# Side-chain recognition between a minibinder and a HECT-type E3 ubiquitin transferase

A broad, largely nonpolar protein surface poses a problem of fit: a partner must shield its hydrocarbon from water without crowding it or stranding polar groups. Here that surface belongs to a HECT-type E3 ubiquitin transferase from Ciona intestinalis, possibly a single domain of it. The partner is a 69-residue minibinder that presents two helices. All structures and binding effects described here are computed, and none is measured.

Target sequence: MYSFEGDFRSSPNVSLGGRSGTDRLTKANLLQKAHEERQKREEARQRLRAAIILQSSVRSFLQRQKVKNFLRGKFEEKKKIGQNLVELTRLLCYFYDEKKVSDLNNLTWLLQQIFKFTPDWTTQCSDFLRKQILVKTCRALQTIPPTHMATPLRAIEVLTQAKYWGDDYITMWGLLVNNGFFTSMLRVFDVKVPHDLEPSSGHNPHLVLANSLLQLLRLPMTLHEASNPEFQIDSEISDIFE

Starting binder: GLTKEEYEFRMPFNNFIEELIDRAEDEIEEIEDDDDKDEDSEKEKKGWEALLKELEEIYDEQEEILENN

Here is the predicted structure of the unmutated complex.
């Protein structure tokens, strides 16, 4: 109701009375101040709403950090036991922060354990967890030091093999491409490959990391081979004997 | 031939390989333009040429698949 009369202006106030000029300006000033006060109140309400949203967001963030730190502790506990690789994967996927060096180190350690038991880990982990590990590993290549790139690069090479994904293979690759796969490979190329080729190392260009990159770039050929019935049959036979 | 999904999977890889080919060629050209070439420069150039050859082979194999399907 009050806002409908928003300006309480009585009229243009063109009164001819001896005080008409002063009264008109005084009334116009009062109406202008009333308008400005309504604007200030609305701006204050908008600032309060924004502050409540921000305060709630900070509180939620701090709670998530507490849970993540608790789970980091659980991970370190179970790491000492050296069992239940699927649970270690689940814990890491929950707390992992790519900006945290200790998490990058634990990811690298976890990948090295997965290499020892790849068929079992692949069978026991859900598609969701396997995809999460691949995305985190792929993004880790954007920040991990060049001297440590071999493990995550090898992990992508091993864990993206068509025999582990079946009909979900192309979908899995779409996820990696959408999460910076080519950005990560470009960094590997720009940072590690030129370093391996530098003559100051006193040997022929080092091809280990370059070979892993080339294997990844051949993945479209792997899809073609995986759809070959003879190739798929050989893979199934190998799985049966394991 | 290939389904739209397969083209959309394969094409980004070849586009990226083409970018890497361009970068390898630029590195070779930079080495060739250096007035102070020596044995170390020649070893580095041969390394880039070997990598360039592998990248071109991958690119050509993919293009053959795209053309034949």
């Amino acid at each position: 109701m009050y806002s409908f009369e928003g300006d309480f202006r009585s009229s243009p106030n063109v009164s001819l009375g001896g005080r008409s000029g002063t009264d008109r300006l005084t009334k116009a000033n009062l109406l202008q101040k009333a308008h400005e006060e309504r604007q200030k109140r609305e701006e204050a309400r908008q600032r309060l709403r924004a502050a409540i949203i921000l305060q709630s967001s900070v509180r939620s963030f701090l709670q998530r950090q507490k849970v993540k730190n608790f789970l980091r502790g659980k991970f370190e506990e179970k790491k000492k036991i050296g069992q239940n690789l699927v649970e270690l994967t689940r814990l890491l996927c929950y707390f992992y922060d790519e900006k945290k060096v200790s998490d990058l180190n634990n990811l690298t350690w976890l990948l090295q354990q997965i290499f020892k038991f790849t068929p079992d880990w692949t069978t026991q982990c859900s598609d969701f967890l396997r995809k999460q590990i691949l995305v985190k590993t792929c993004r880790a290549l954007q920040t991990i030091p060049p001297t440590h790139m071999a493990t995550p690069l090898r992990a992508i090479e091993v864990l993206t093999q068509a025999k582990y994904w079946g009909d979900d293979y192309i979908t899995m690759w779409g996820l990696l491409v959408n999460n910076g796969f080519f950005t990560s490979m470009l960094r590997v190329f720009d940072v590690k490959v030129p370093h391996d080729l530098e003559p100051s190392s006193g040997h022929n260009p080092h091809l280990v990391l370059a070979n892993s990159l080339l294997q990844l770039l051949r993945l479209p050929m792997t899809l073609h081979e995986a759809s070959n019935p003879e190739f798929q049959i050989d893979s199934e036979i190998s799985d049966i004997f394991e | 031939g290939l389904t739209k999904e397969e083209y959309e999977f394969r094409m980004p890889f070849n586009n990226f390989i083409e970018e890497l080919i361009d970068r390898a060629e630029d590195e070779i050209e930079e080495i060739e333009d250096d007035d102070d070439k020596d044995e170390d420069s020649e070893k580095e150039k041969k390394g880039w040429e070997a990598l360039l050859k592998e990248l071109e082979e991958i690119y050509d194999e993919q293009e053959e698949i795209l053309e034949n399907n």

Each round alters the running best, initially the starting binder. Replaced residues belong to the binder, and the residues they touch belong to the target.

Round 1. In F16→Y + E61→Y, F16 of the first helix starts against F182, M185, L186 and L217, while E61 of the second forms a salt bridge with R218. In this model, the pair appears to leave the binder far worse at binding the target. Y16 loses M185 and L217, and Y61 trades the bridge for M221, H224, F231 and I233. Burying a hydroxyl at position 16 may be costly, though the two effects cannot be separated.

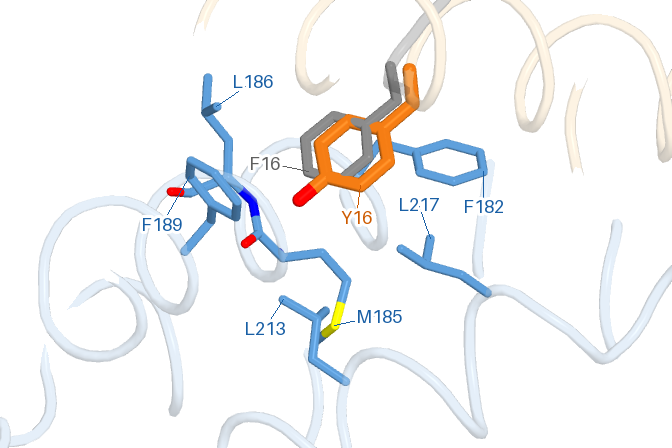
F16→Y beside target F182, M185, L186 and L217, with the old side chain gray, the new one orange and target residues blue. Each close-up shows one of several predicted models, with close polar atoms joined by dashes; a bond that most other predictions lack is treated as absent in the text.

Round 2. F13→L + F16→Y alters the same F16 and its helical neighbor F13, which rests against W173, F181, F182 and P220. It would seem that the pair leaves predicted affinity far lower. No reliable binding arrangement emerges. Shrinking one ring while making the next more polar plausibly undermines a shared hydrophobic core.

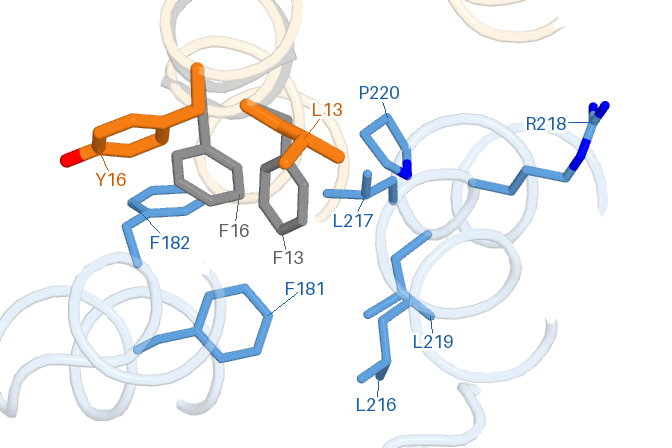
F13→L + F16→Y, overlaid on the earlier pose, near target F181, F182, L217 and P220.

Round 3. F16→Y + W48→Y + I58→L also reaches the second helix, where W48 touches F189, V193, P194 and L197, and I58 touches L217 and R218. The variant is predicted to bind far less strongly than the running best, and its placement is uncertain. F16→Y is common to all these losses, which casts suspicion on its hydroxyl without isolating it.

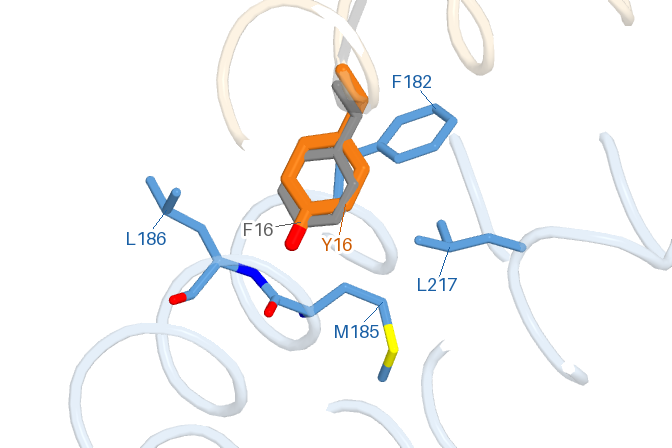
F16→Y with target F182, M185, L186 and L217.

Round 4. G47→Y adds a ring to the second helix, where glycine only grazes L197. If it goes ahead, the running best is predicted to be outperformed as a binder, so it is carried forward. Y47 meets V193 and L207, and the binder's F13 gains L217. The ring probably fills space that glycine leaves empty, and tyrosine also suits a helix better.

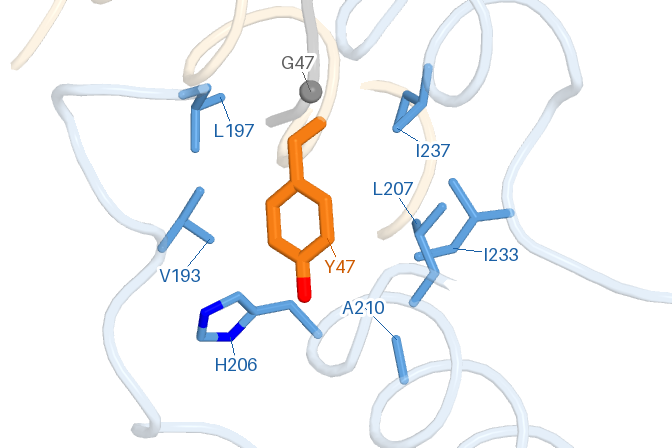
G47→Y among target V193, L197, H206 and L207.

Round 5. Here A24→W is examined, at a first-helix alanine that just brushes F189. Predicted binding is greatly diminished by it. W24 reaches F189, but the binder shifts, and its R10 loses a hydrogen bond to the P220 backbone. The indole seems too bulky for the original seating.

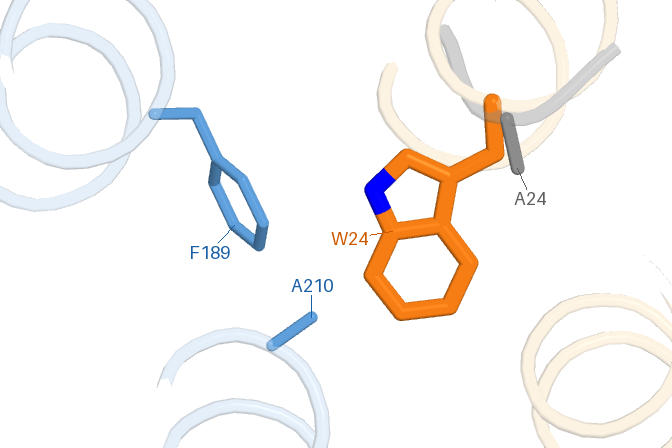
A24→W near target F189 and A210, with the old binder overlaid on the new pose.

Round 6. L55→W enlarges a second-helix leucine that lies against L214. In this model, it appears to leave the binder far worse at binding the target. The complex has no dependable geometry, perhaps because the site is already closely fitted by leucine.

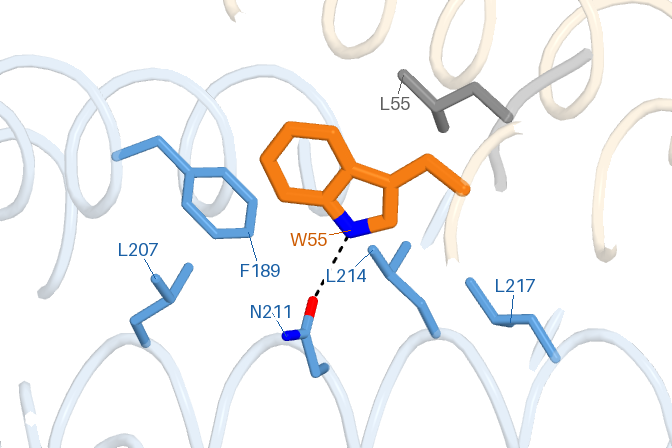
L55→W near target L207, N211, L214 and L217.

Round 7. D40→Y + E61→I removes two acids from the second helix: D40 touches H195, and E61 bridges to R218 and touches M221. It would seem that the pair leaves predicted affinity higher, and both replacements are kept. Y40 lies along P194 and H195 and hydrogen-bonds to the V193 backbone, while I61 joins M221, F231 and I233. Added nonpolar contact apparently outweighs the lost salt bridge, though neither replacement can be credited alone.

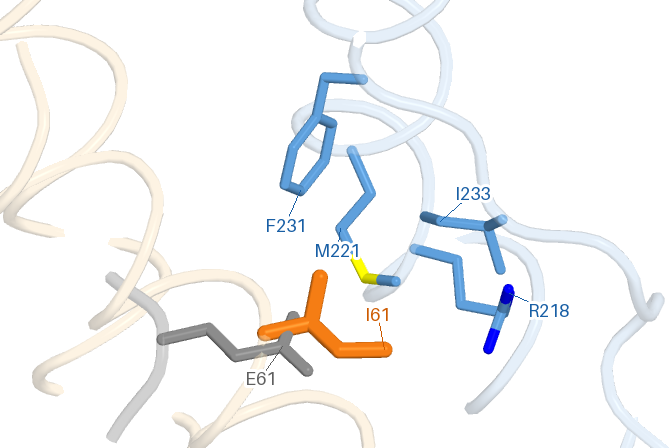
E61→I with target R218, M221, F231 and I233.

Round 8. I17→Q + E54→L changes a first-helix contact with L217 and a second-helix contact with L214. The variant is expected to bind far less strongly than the running best. L54 adds I237 and F241, but Q17 holds no lasting contact, and the binder shifts, its F9 leaving Y169, I170 and W173. Gains at one edge may not repay the loss of hydrocarbon beside L217.

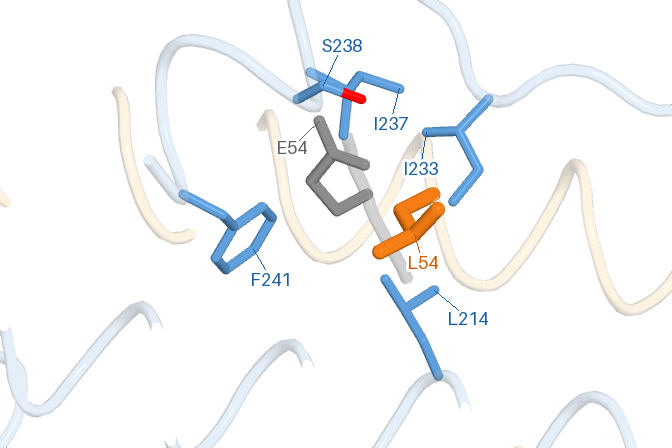
E54→L beside target L214, I237, S238 and F241.

Round 9. L51→F enlarges a second-helix residue touching F189 and L214. If it goes ahead, the running best is predicted to be roughly matched, so leucine stays. F51 adds A210 and I240, while the binder's I61 loses I233. There seems to be room for a ring, but no net reward.

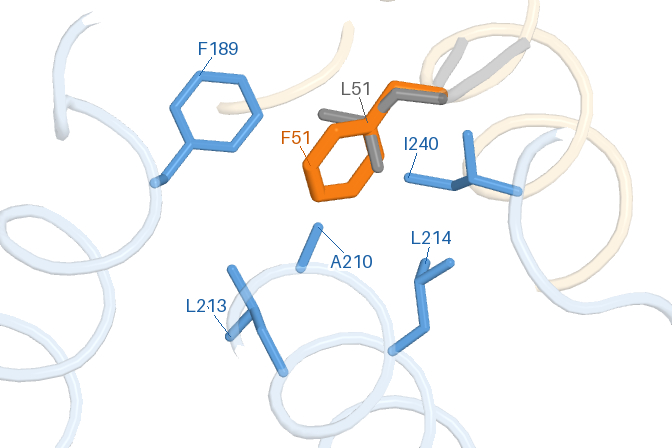
L51→F among target F189, A210, L214 and I240.

Round 10. Here P12→R + L20→V + Y40→R is examined. In the first helix P12 touches F182 and L20 touches F189, while Y40 holds the V193–H195 loop. Predicted binding is greatly diminished. R12 hydrogen-bonds to N178, V20 retains F189, and R40 bonds to the H195 backbone and pairs with E198, but the binder's F9 loses Y169, I170 and P220. The exposed polar links probably compensate poorly for disturbed packing.

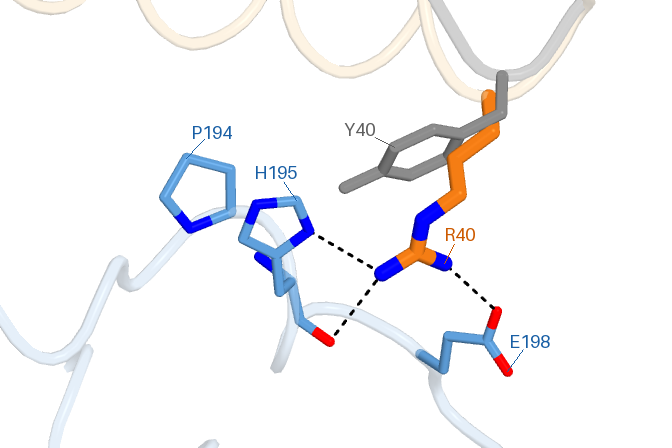
Y40→R near target P194, H195 and E198, with the old binder overlaid on the new pose.

Round 11. P12→N + A24→I + I61→V alters the contact with F182, the slight one with F189, and the cluster at M221, F231 and I233. In this model, the combination appears to leave the binder worse at binding the target. N12 and I24 meet F182 and F189 respectively, V61 keeps only M221, and F9 slips as in round 10. Valine may be too short, and extra bulk at 24 may again interfere.

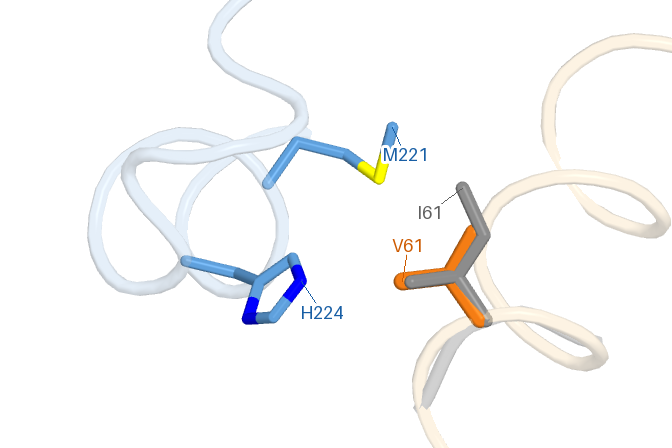
I61→V near target M221 and H224, with the old binder overlaid on the new pose.

Round 12. L51→P + L55→K replaces both leucines facing L214, the first of which also touches F189. It would seem that the pair leaves predicted affinity far lower. The model cannot place the binder with confidence. Proline likely disrupts the helix, while lysine brings charge to a nonpolar patch.

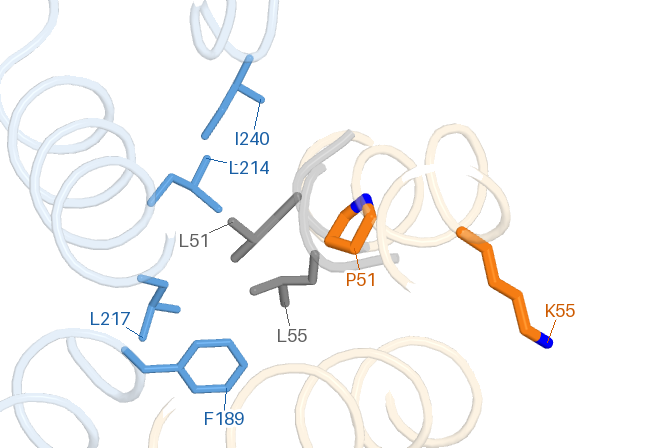
L51→P + L55→K, overlaid on the earlier pose, near target F189, L214, L217 and I240.

Round 13. R10→E + L20→M changes R10, which leans on P220 and hydrogen-bonds to its backbone, and L20, which touches F189. The variant is predicted to bind far less strongly than the running best, with no trustworthy arrangement. Glutamate cannot donate arginine's hydrogen bond and offers P220 little nonpolar surface, while methionine may fit less snugly than leucine. Either could be responsible.

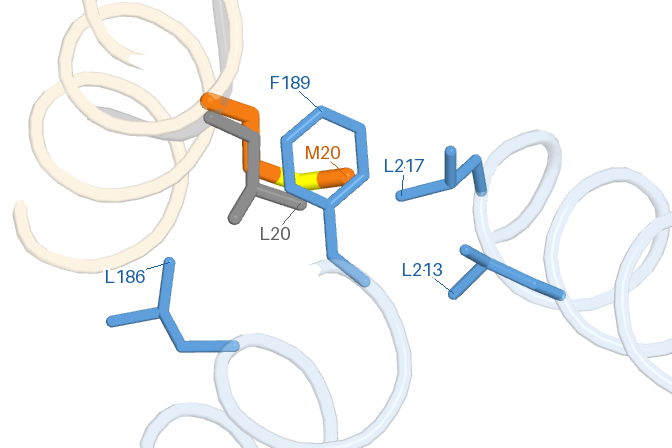
L20→M with target L186, F189, L213 and L217.

Round 14. R10→F + P12→A + W48→Y revisits the contacts with P220 and F182, along with W48, now against F189 and V193. If these go ahead, the running best is predicted to be outperformed, and all three are carried forward. F10 covers P220 and H224, A12 keeps F182, Y48 keeps only V193, and the binder's F9 gains L219. A ring may make up for arginine's hydrogen bond, and alanine may steady the helix, but their shares are unresolved. W48→Y, also present in round 3, is tolerated in this company.

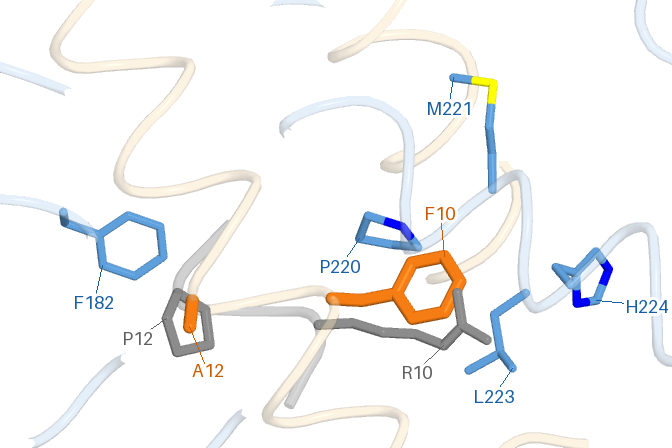
R10→F + P12→A beside target F182, P220 and H224.

Round 15. Here F9→D + R23→I + Q62→S is examined. In the first helix, F9 nestles among Y169, I170, W173, L219, P220 and L223, and R23 lies on L186 and F189. In the second, Q62 touches P220 and M221 and hydrogen-bonds to the M221 backbone. Predicted binding is greatly diminished, and no convincing complex forms. A carboxylate in the hydrophobic pocket of F9 is the likeliest cause, though the other replacements may contribute.

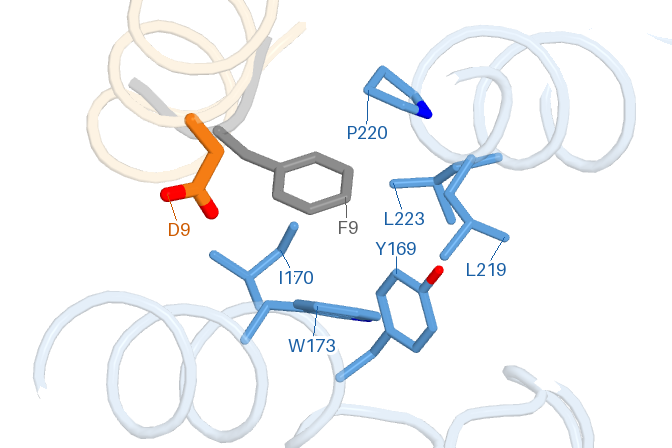
F9→D, overlaid on the earlier pose, among target Y169, I170, W173, P220 and L223.

Round 16. L2→S + Y47→L + I58→M alters a loop residue skimming H224 and two second-helix residues. Y47 by now spans V193, L197, L207, A210, I240 and F241 and hydrogen-bonds to H206, while I58 touches R218 and M221. In this model, the combination appears to leave the binder far worse at binding the target. S2 has no persistent contact, M58 reaches L214, L217, R218 and F231, and L47 retains only H206 and F241. The binder's Y40 also releases V193 and P194. Losing the ring at 47 plausibly loosens this end of the interface.

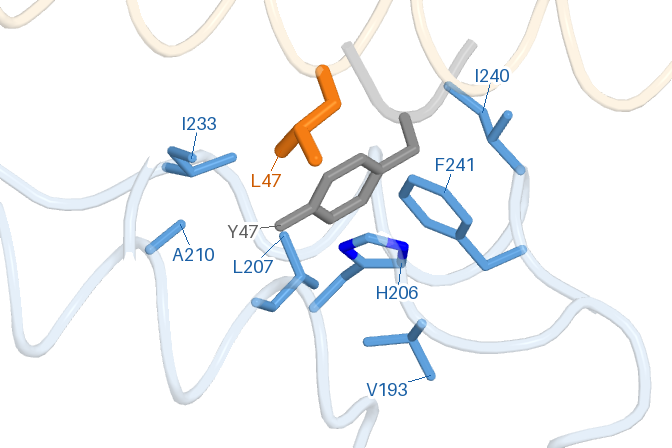
Y47→L among target V193, H206, L207, I240 and F241.

The best design overall comes from round 14 and carries R10→F + P12→A + D40→Y + G47→Y + W48→Y + E61→I. It is predicted to bind far better than the starting binder, through a confidently modelled interface.

Final binder: GLTKEEYEFFMAFNNFIEELIDRAEDEIEEIEDDDDKDEYSEKEKKYYEALLKELEEIYDIQEEILENN

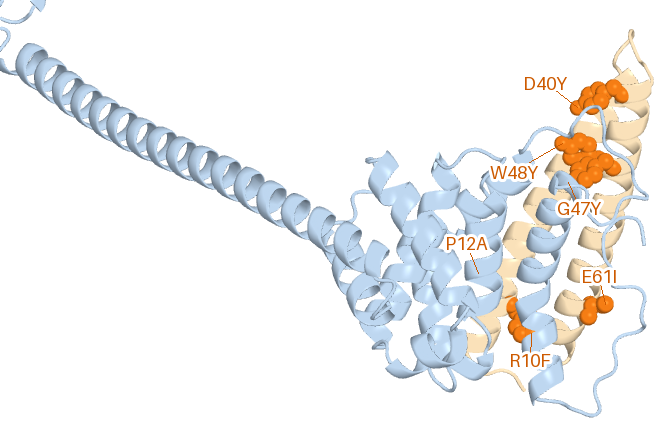
The final complex, target pale blue and binder pale orange, with side chains that differ from the start as orange spheres.

The predictions favor a continuous nonpolar face. On the binder's first helix, they favor phenylalanines at 9, 13 and 16 against the target surface around W173, F182, L217 and P220, with aliphatic I17 and L20 alongside. On the second, they favor leucine at 55 and leucine or phenylalanine at 51, facing the target's L214. Tyrosine at 47, near the target's V193 and H206, is the only gain traced to a single replacement. The binder's Y40 and I61, like F10, A12 and Y48, are supported only as groups.

The predictions disfavor tryptophan at 24 or 55. Less directly, since these were tried in combinations, they disfavor a hydroxyl at 16, polar or charged groups at 9, 17 and 55, proline at 51, and smaller side chains at 13, 47 and 61. Extra contacts appear worthwhile only when the central hydrophobic residues stay seated.